Nanobody edits against a Burkholderia tetratricopeptide repeat protein

The target is a tetratricopeptide repeat protein from the Burkholderia cepacia complex.

Target sequence: MIVGSCACQKSLDYFDKALKLNPDQPFVYFNRARAYETLGDINASIADLERCLTYDPDDALSAKIKERVAQLRARL

Starting nanobody (VHH) binder, numbered sequentially: EVQLQESGGGLVQAGGSLRLSCAASGRTKFIYAIGWFRQAPGKEREFVAEINLFLGKTYYADSVKGRFTISRDNAKNTVYLQMNSLKPEDTAVYYCAAGVIFGDDYGYWGQGTQVTVSS

Here is the predicted structure of the unmutated complex.
Amino acid sequence: MIVGSCACQKSLDYFDKALKLNPDQPFVYFNRARAYETLGDINASIADLERCLTYDPDDALSAKIKERVAQLRARL
Amino acid sequence: EVQLQESGGGLVQAGGSLRLSCAASGRTKFIYAIGWFRQAPGKEREFVAEINLFLGKTYYADSVKGRFTISRDNAKNTVYLQMNSLKPEDTAVYYCAAGVIFGDDYGYWGQGTQVTVSS
Repeated sequence: MIVGSCACQKSLDYFDKALKLNPDQPFVYFNRARAYETLGDINASIADLERCLTYDPDDALSAKIKERVAQLRARL
Repeated sequence: EVQLQESGGGLVQAGGSLRLSCAASGRTKFIYAIGWFRQAPGKEREFVAEINLFLGKTYYADSVKGRFTISRDNAKNTVYLQMNSLKPEDTAVYYCAAGVIFGDDYGYWGQGTQVTVSS
């Protein structure tokens, strides 16, 4: 299993800095979505996951992202 | 899809060094980890090293700690395995592998490169 918990408030500042330098990093948006979910900001989490979809993932990955978005929307 | 191509294998004397490269192409923006594995004849494939591309954290099998170093270039499409103080026991086919977001395991694999360490 590939591991690494990156969810905390200080991690959000790191994600913001990384995206200011290069905004075309879908794995950063994915990790920030995980951080937002951990912090309870479900709408921000969804927004970052939907940003991942704009990078044209393959069908299998797109389906997983959409499933996670649906799961998060159910918590609102 | 992600494609991986290893290079840098060959024959080397015990105590010597080799540097393997793993070049990634295709939908590489979704890769979050690259790992190296090896398989000697008649043995199961074993983990060698891994780098997390988000935080740069590295992991090593006990058998290679202190001798092998995994790294990446700034372009993030190529990962290296520096192998120092090589032993005949390091003889194997070396594979690079990639994990993409939402994956629990390595889903993409190269075809392998042979490393042979002579005594």

Every structure and binding effect described here is a computational prediction, not a measurement.

Step 1. Our model suggests that R27H/K29R/I101L hinders recognition of the target, so the starting design remains the parent, meaning the best so far. In the parent, CDR1 residue R27 forms a salt bridge with target D56, binder K29 lies against target P26 and Y55, and CDR3 residue I101 meets target F27, F30 and L61. Histidine would probably forfeit the salt bridge, but the variant cannot be placed reliably, leaving the cause open.

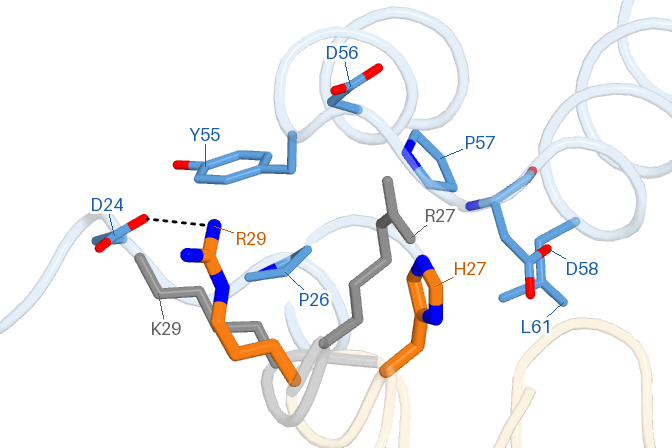
R27H/K29R near target D24, P26, Y55 and D56, with old side chains gray, new ones orange and target residues blue. Dashes in these pictures mark polar contacts in a single prediction; the text follows the consensus of the predictions, so the two can differ.

Step 2. For the binder carrying Y59H, predicted association is on par with the parent, which is kept. In CDR2, Y59 only grazes target V3, and histidine finds no lasting partner, which suggests a peripheral position. Binder F54 also loses contact with target Y14.

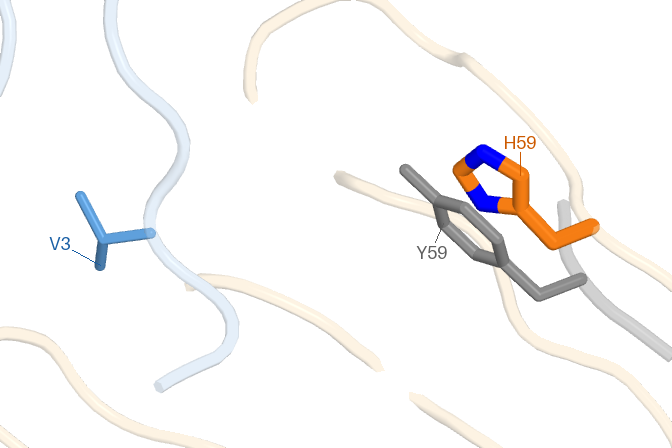
Y59H beside target V3.

Step 3. Following R27I/Y32M/F54L/F102L, predicted affinity increases, and this variant becomes the parent. Binder I27 gives up the salt bridge to target D56 but stays against P57 and D58. Binder residue 32 moves from target I2 to F30. In CDR2, L54 keeps target Y14 and F15, trades F27 and V28 for N31, and adds a backbone hydrogen bond to Y14. Binder L102 retains the phenylalanine's partners. Smaller aliphatic side chains may fit this aromatic surface better, although no edit is isolated.

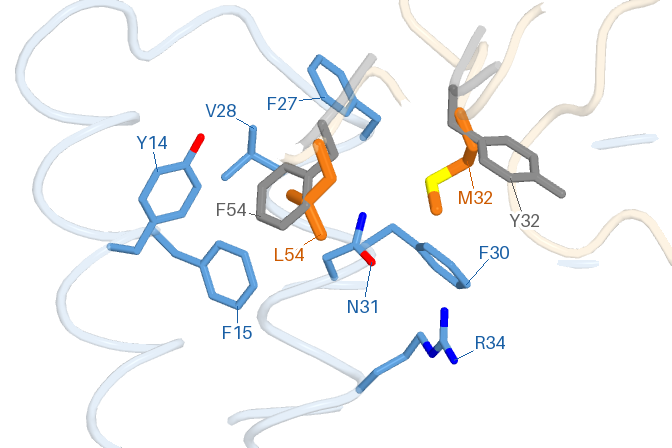
F54L/Y32M with target Y14, F15, F27, F30 and N31.

Step 4. With Y108K, predicted binding goes down sharply, and the parent stays. Y108, in CDR3, only brushes target D58, yet the lysine variant has no dependable binding mode. So light a contact does not explain the loss; the tyrosine may instead support the loop's shape.

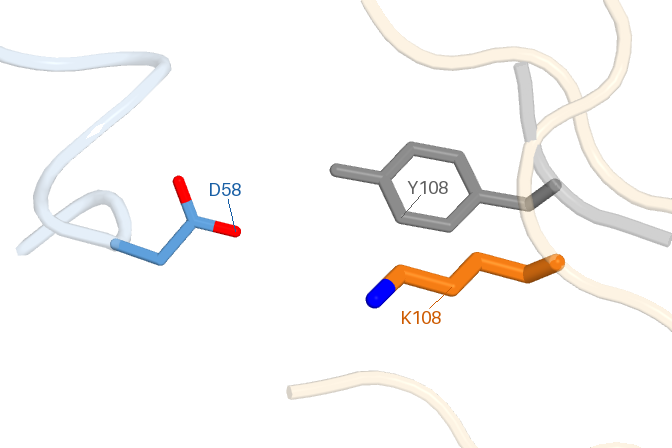
Y108K beside target D58.

Step 5. In short, the prediction for K29M/L53I/I101M/L102E is far worse, and the edits are dropped. The variant's placement is uncertain. In the parent, K29 pairs with target D24, L53 skims target F27, and I101 and L102 cover target F30, L61 and I65. Removing a salt bridge or bringing a carboxylate onto that nonpolar patch could each be costly.

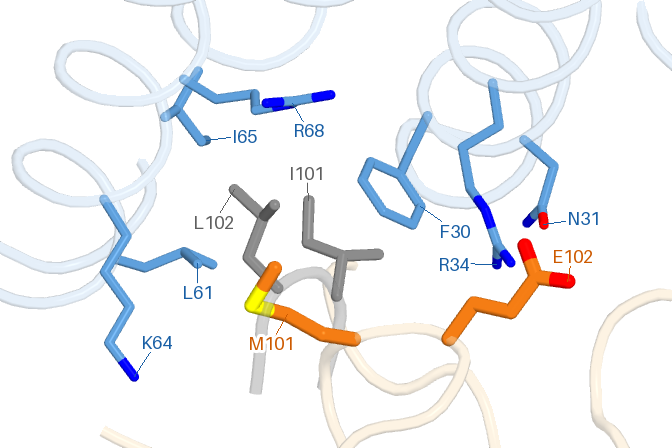
L102E/I101M laid onto the earlier design's pose, with target F30, L61, K64, I65 and R68.

Step 6. Our model suggests that G103D enhances recognition of the target, and the edit is carried forward. This CDR3 glycine has no stable contact, whereas aspartate forms a salt bridge with target K64. Binder I27 also gains target L61. The edit stands alone, and charge pairing is the likeliest reason for its benefit.

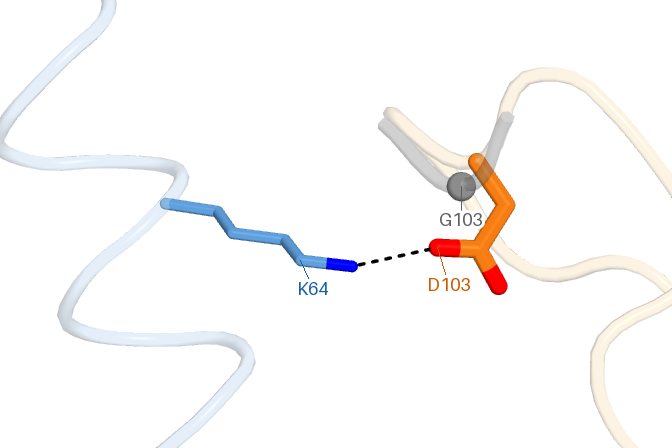
G103D beside target K64.

Step 7. For the binder carrying K29Q/F30L/I101F, predicted association is strongly disfavored relative to the parent, which stands. The parent's F30, in CDR1, nestles among target P26, C52, Y55, P57 and L61. Leucine may underfill that site, glutamine cannot keep the salt bridge to target D24, and a ring at binder position 101 may crowd its neighbors. With no reliable pose, these remain conjectures.

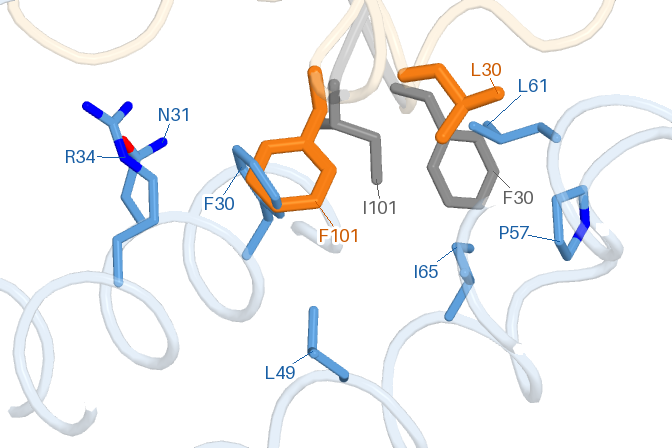
F30L/I101F laid onto the earlier design's pose, with target F30, P57, L61 and I65.

Step 8. Following V100L/L102K/D104E, computed affinity increases, giving a new parent with a shifted pose. Unlike the valine, binder L100 engages the target, resting on its F30. Binder residue 102 leaves target F30, K64, I65 and R68, and both L100 and K102 make backbone hydrogen bonds to target N31. Binder residue 104, formerly grazing target M1, forms a salt bridge with target R34. Elsewhere, binder F30 gains target F30, binder M32 moves to target F27 and N31, and binder L54 loses its hydrogen bond. The edits appear to reseat CDR3 jointly.

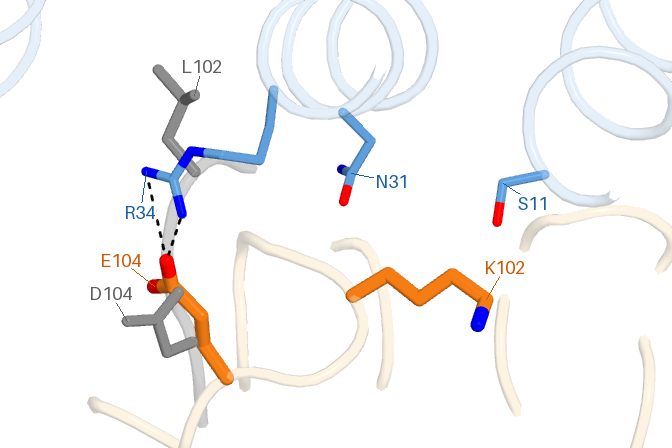
L102K/D104E with target S11, N31 and R34, the old binder laid onto the new pose.

Step 9. With I31V/L53I/L54F, predicted binding goes down steeply, and the parent is retained. Binder residues 31 and 53 meet target F27 much as before. Binder F54 keeps target Y14 and F15 and adds A18, F27 and V28, while binder L100 gains target L61. The contacts do not explain the loss, and touching more of the target is evidently no guarantee of a better prediction.

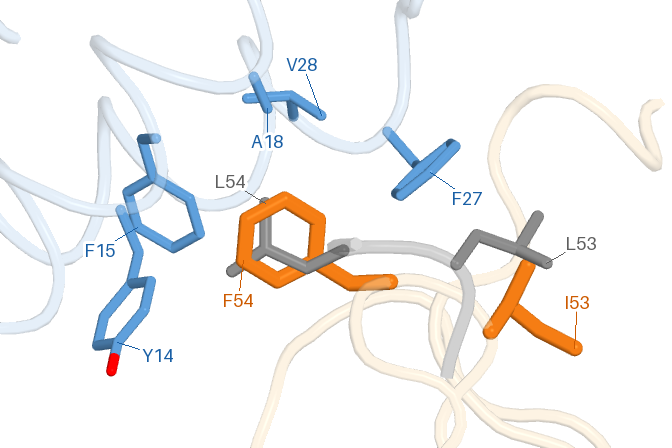
L54F/L53I with target Y14, F15, A18, F27 and V28.

Step 10. Put briefly, I31Y/L54A/L55V is predicted to be much worse, and it is set aside. The parent's L54 lies on target Y14 and F15, its L55 on target Y14, K17 and A18, and its I31 just reaches target F27. No trustworthy complex emerges. Shortening both leucines plausibly uncovers this helix, though the bulky tyrosine could also interfere.

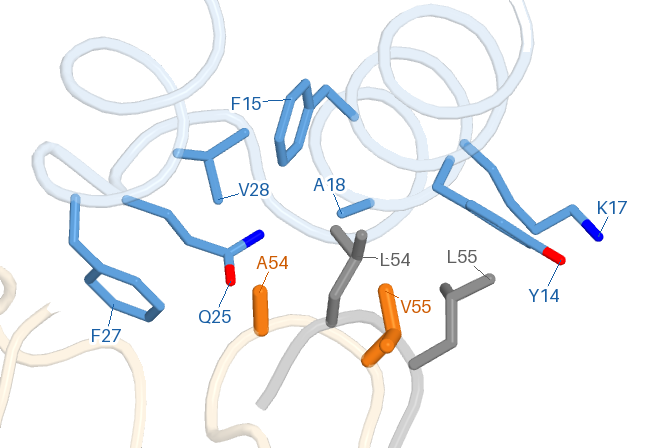
L54A/L55V with target Y14, F15, K17 and A18.

Step 11. Our model suggests that L53A/L54F/L55F/L100S greatly hinders recognition, so the parent is unchanged. The replaced leucines all make nonpolar contacts: L53 with target F27, L54 and L55 around target Y14, and L100 with target F30. The variant's pose is unresolved, but alanine and serine may supply too little nonpolar surface, and adjacent phenylalanines too much bulk.

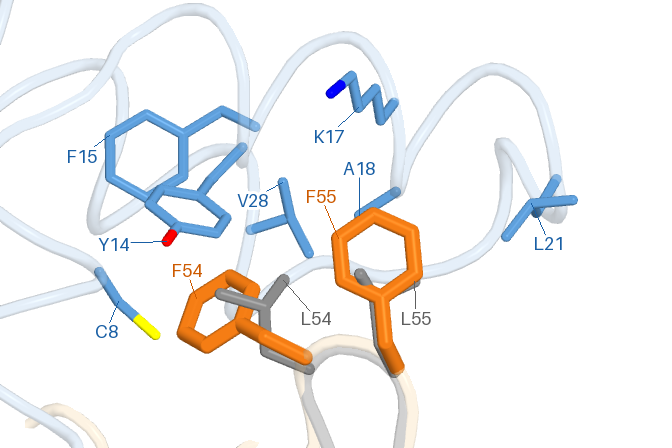
L54F/L55F with target Y14, F15, K17, A18 and L21.

Step 12. For the binder carrying K29R/I101L, predicted association is favored over the parent, which it replaces. Binder R29 keeps the lysine's contacts with target P26 and F27, reaches target Y55, and engages target D24 through a salt bridge and a hydrogen bond to its backbone. Arginine's broad, charged head suits such combined roles. Binder L101 extends from target F30 to N31 and R34, and binder D103 now pairs with R34. Both edits also appear in step 1, so that loss may reflect R27H or the earlier background.

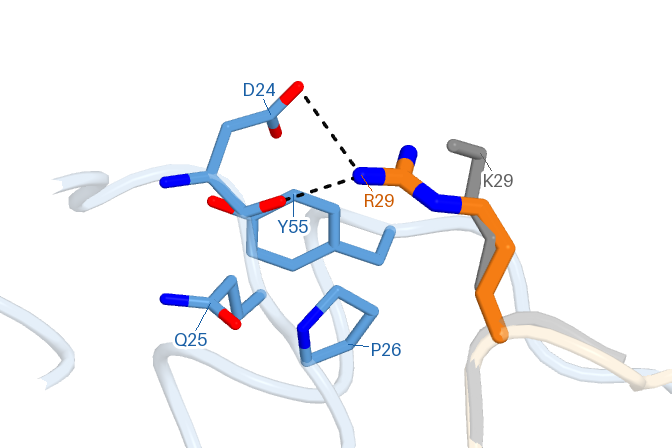
K29R with target D24, Q25, P26 and Y55.

Step 13. Following R29K/L54F/L101I, predicted affinity decreases greatly, and the parent is kept. Binder residue 29 loses target D24 and Y55, binder D103 loses target R34, and binder K102 loses a hydrogen bond to target S11, although I101 keeps the leucine's partners. Binder F54 again spreads onto target A18 and V28. The drop seems larger than the gain being undone, hinting that F54 adds a penalty.

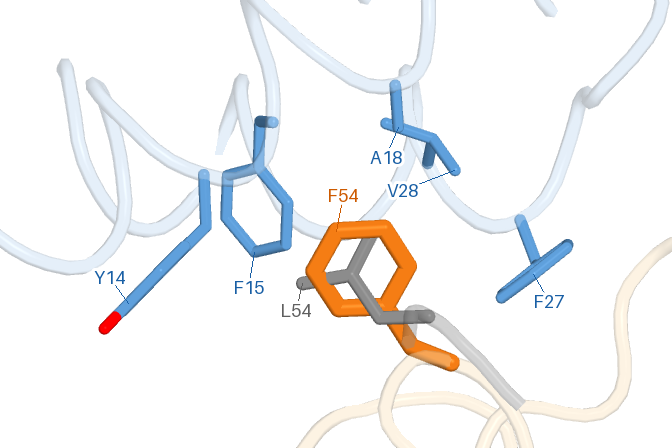
L54F with target Y14, F15, A18, F27 and V28.

Step 14. With M32W/E50D/K57M/Y59H, modelled binding stays about level, and the edits are not adopted. Binder W32 adds target F15 to F27 and N31. In CDR2, D50 loses target I2, M57 loses a faint touch on target Y14, and residue 59 remains unengaged. Binder K102 and D103 release target S11 and R34, respectively. Gains and losses may cancel.

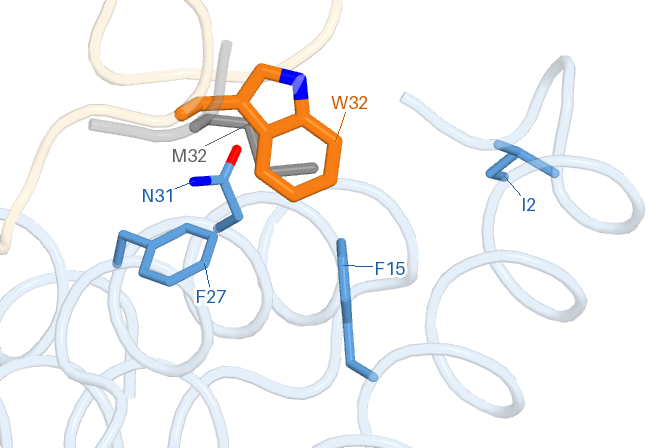
M32W with target I2, F15, F27 and N31.

Step 15. In sum, the prediction for G99I/D103Y is far worse, and the parent stays. Binder Y103 still leans on target R34 but cannot form the salt bridge; binder L101 loses R34, and binder K102 loses target S11. The missing charge may matter, yet step 14 loses that bridge without net cost. Binder residue 99 has no steady partner either way, so isoleucine there may distort CDR3.

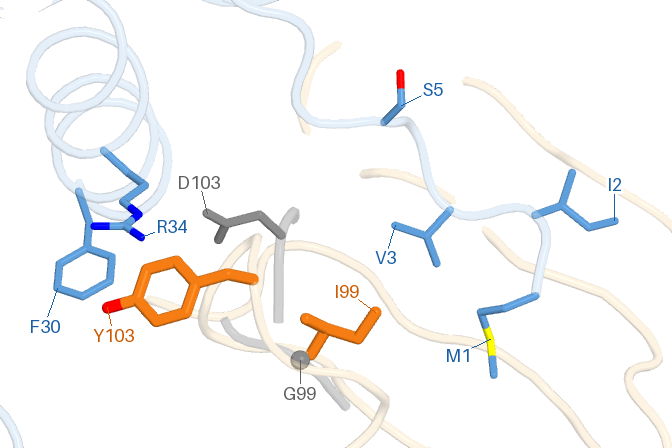
D103Y/G99I with target M1, I2, F30 and R34.

Step 16. Our model suggests that I31L/A33I/Y59S/D105Y hinders recognition, and the edits are discarded. Binder residue 31 still only skims target F27, binder residues 33 and 59 remain without stable partners, and Y105 loses the aspartate's glancing contact with target M1. These small differences do not account for the result.

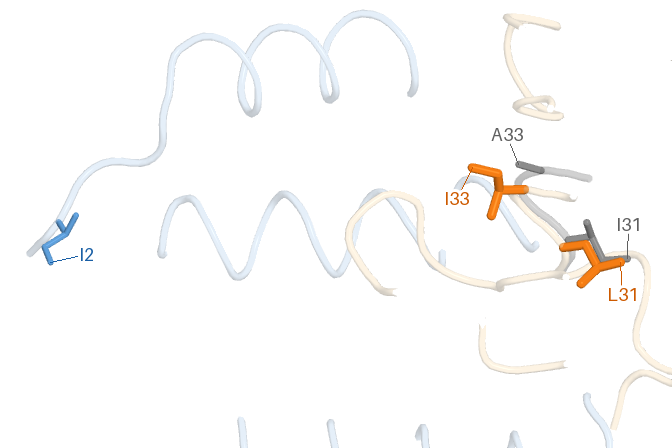
I31L/A33I with target I2.

The best design is that of step 12, which carries R27I/K29R/Y32M/F54L/V100L/I101L/F102K/G103D/D104E. It is predicted to bind far better than the starting design, with a confidently modelled interface.

Final sequence: EVQLQESGGGLVQAGGSLRLSCAASGITRFIMAIGWFRQAPGKEREFVAEINLLLGKTYYADSVKGRFTISRDNAKNTVYLQMNSLKPEDTAVYYCAAGLLKDEDYGYWGQGTQVTVSS

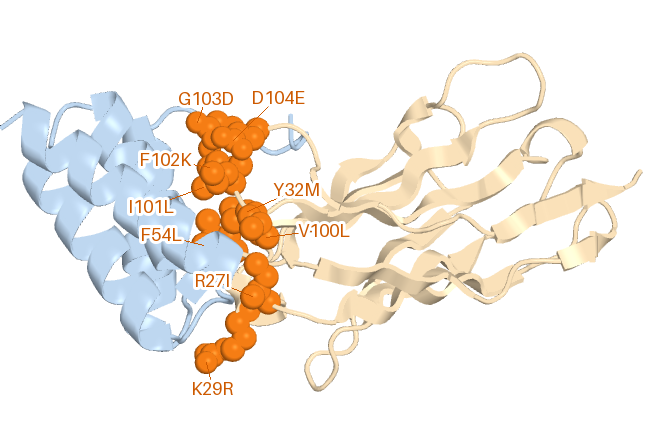
The whole final complex, with the target pale blue, the binder pale orange and side chains that differ from the start as orange spheres.

For this target, the predictions favor nonpolar packing on its aromatic helical surface, flanked by matched charges. Most edits come in groups, so preferences at single positions are largely inferred. In CDR1, they favor isoleucine at 27 against target P57 and L61, arginine at 29 facing target D24, and phenylalanine at 30 among target P26, Y55 and L61. Binder position 32 takes methionine, or perhaps tryptophan, against target F27 and N31. In CDR2, leucines at 54 and 55 suit target Y14, F15 and F27. In CDR3, the favored set is leucines at 100 and 101 over target F30, lysine at 102 hydrogen bonding to target S11 and N31, and acidic residues at 103 and 104 beside target R34.

The predictions disfavor Y108K, despite the tyrosine's marginal contact. They also disfavor combinations that enlarge or shrink the binder's leucines at 54 and 55, reduce its F30, put serine at 100, or introduce bulk at 99 while removing the charge at 103.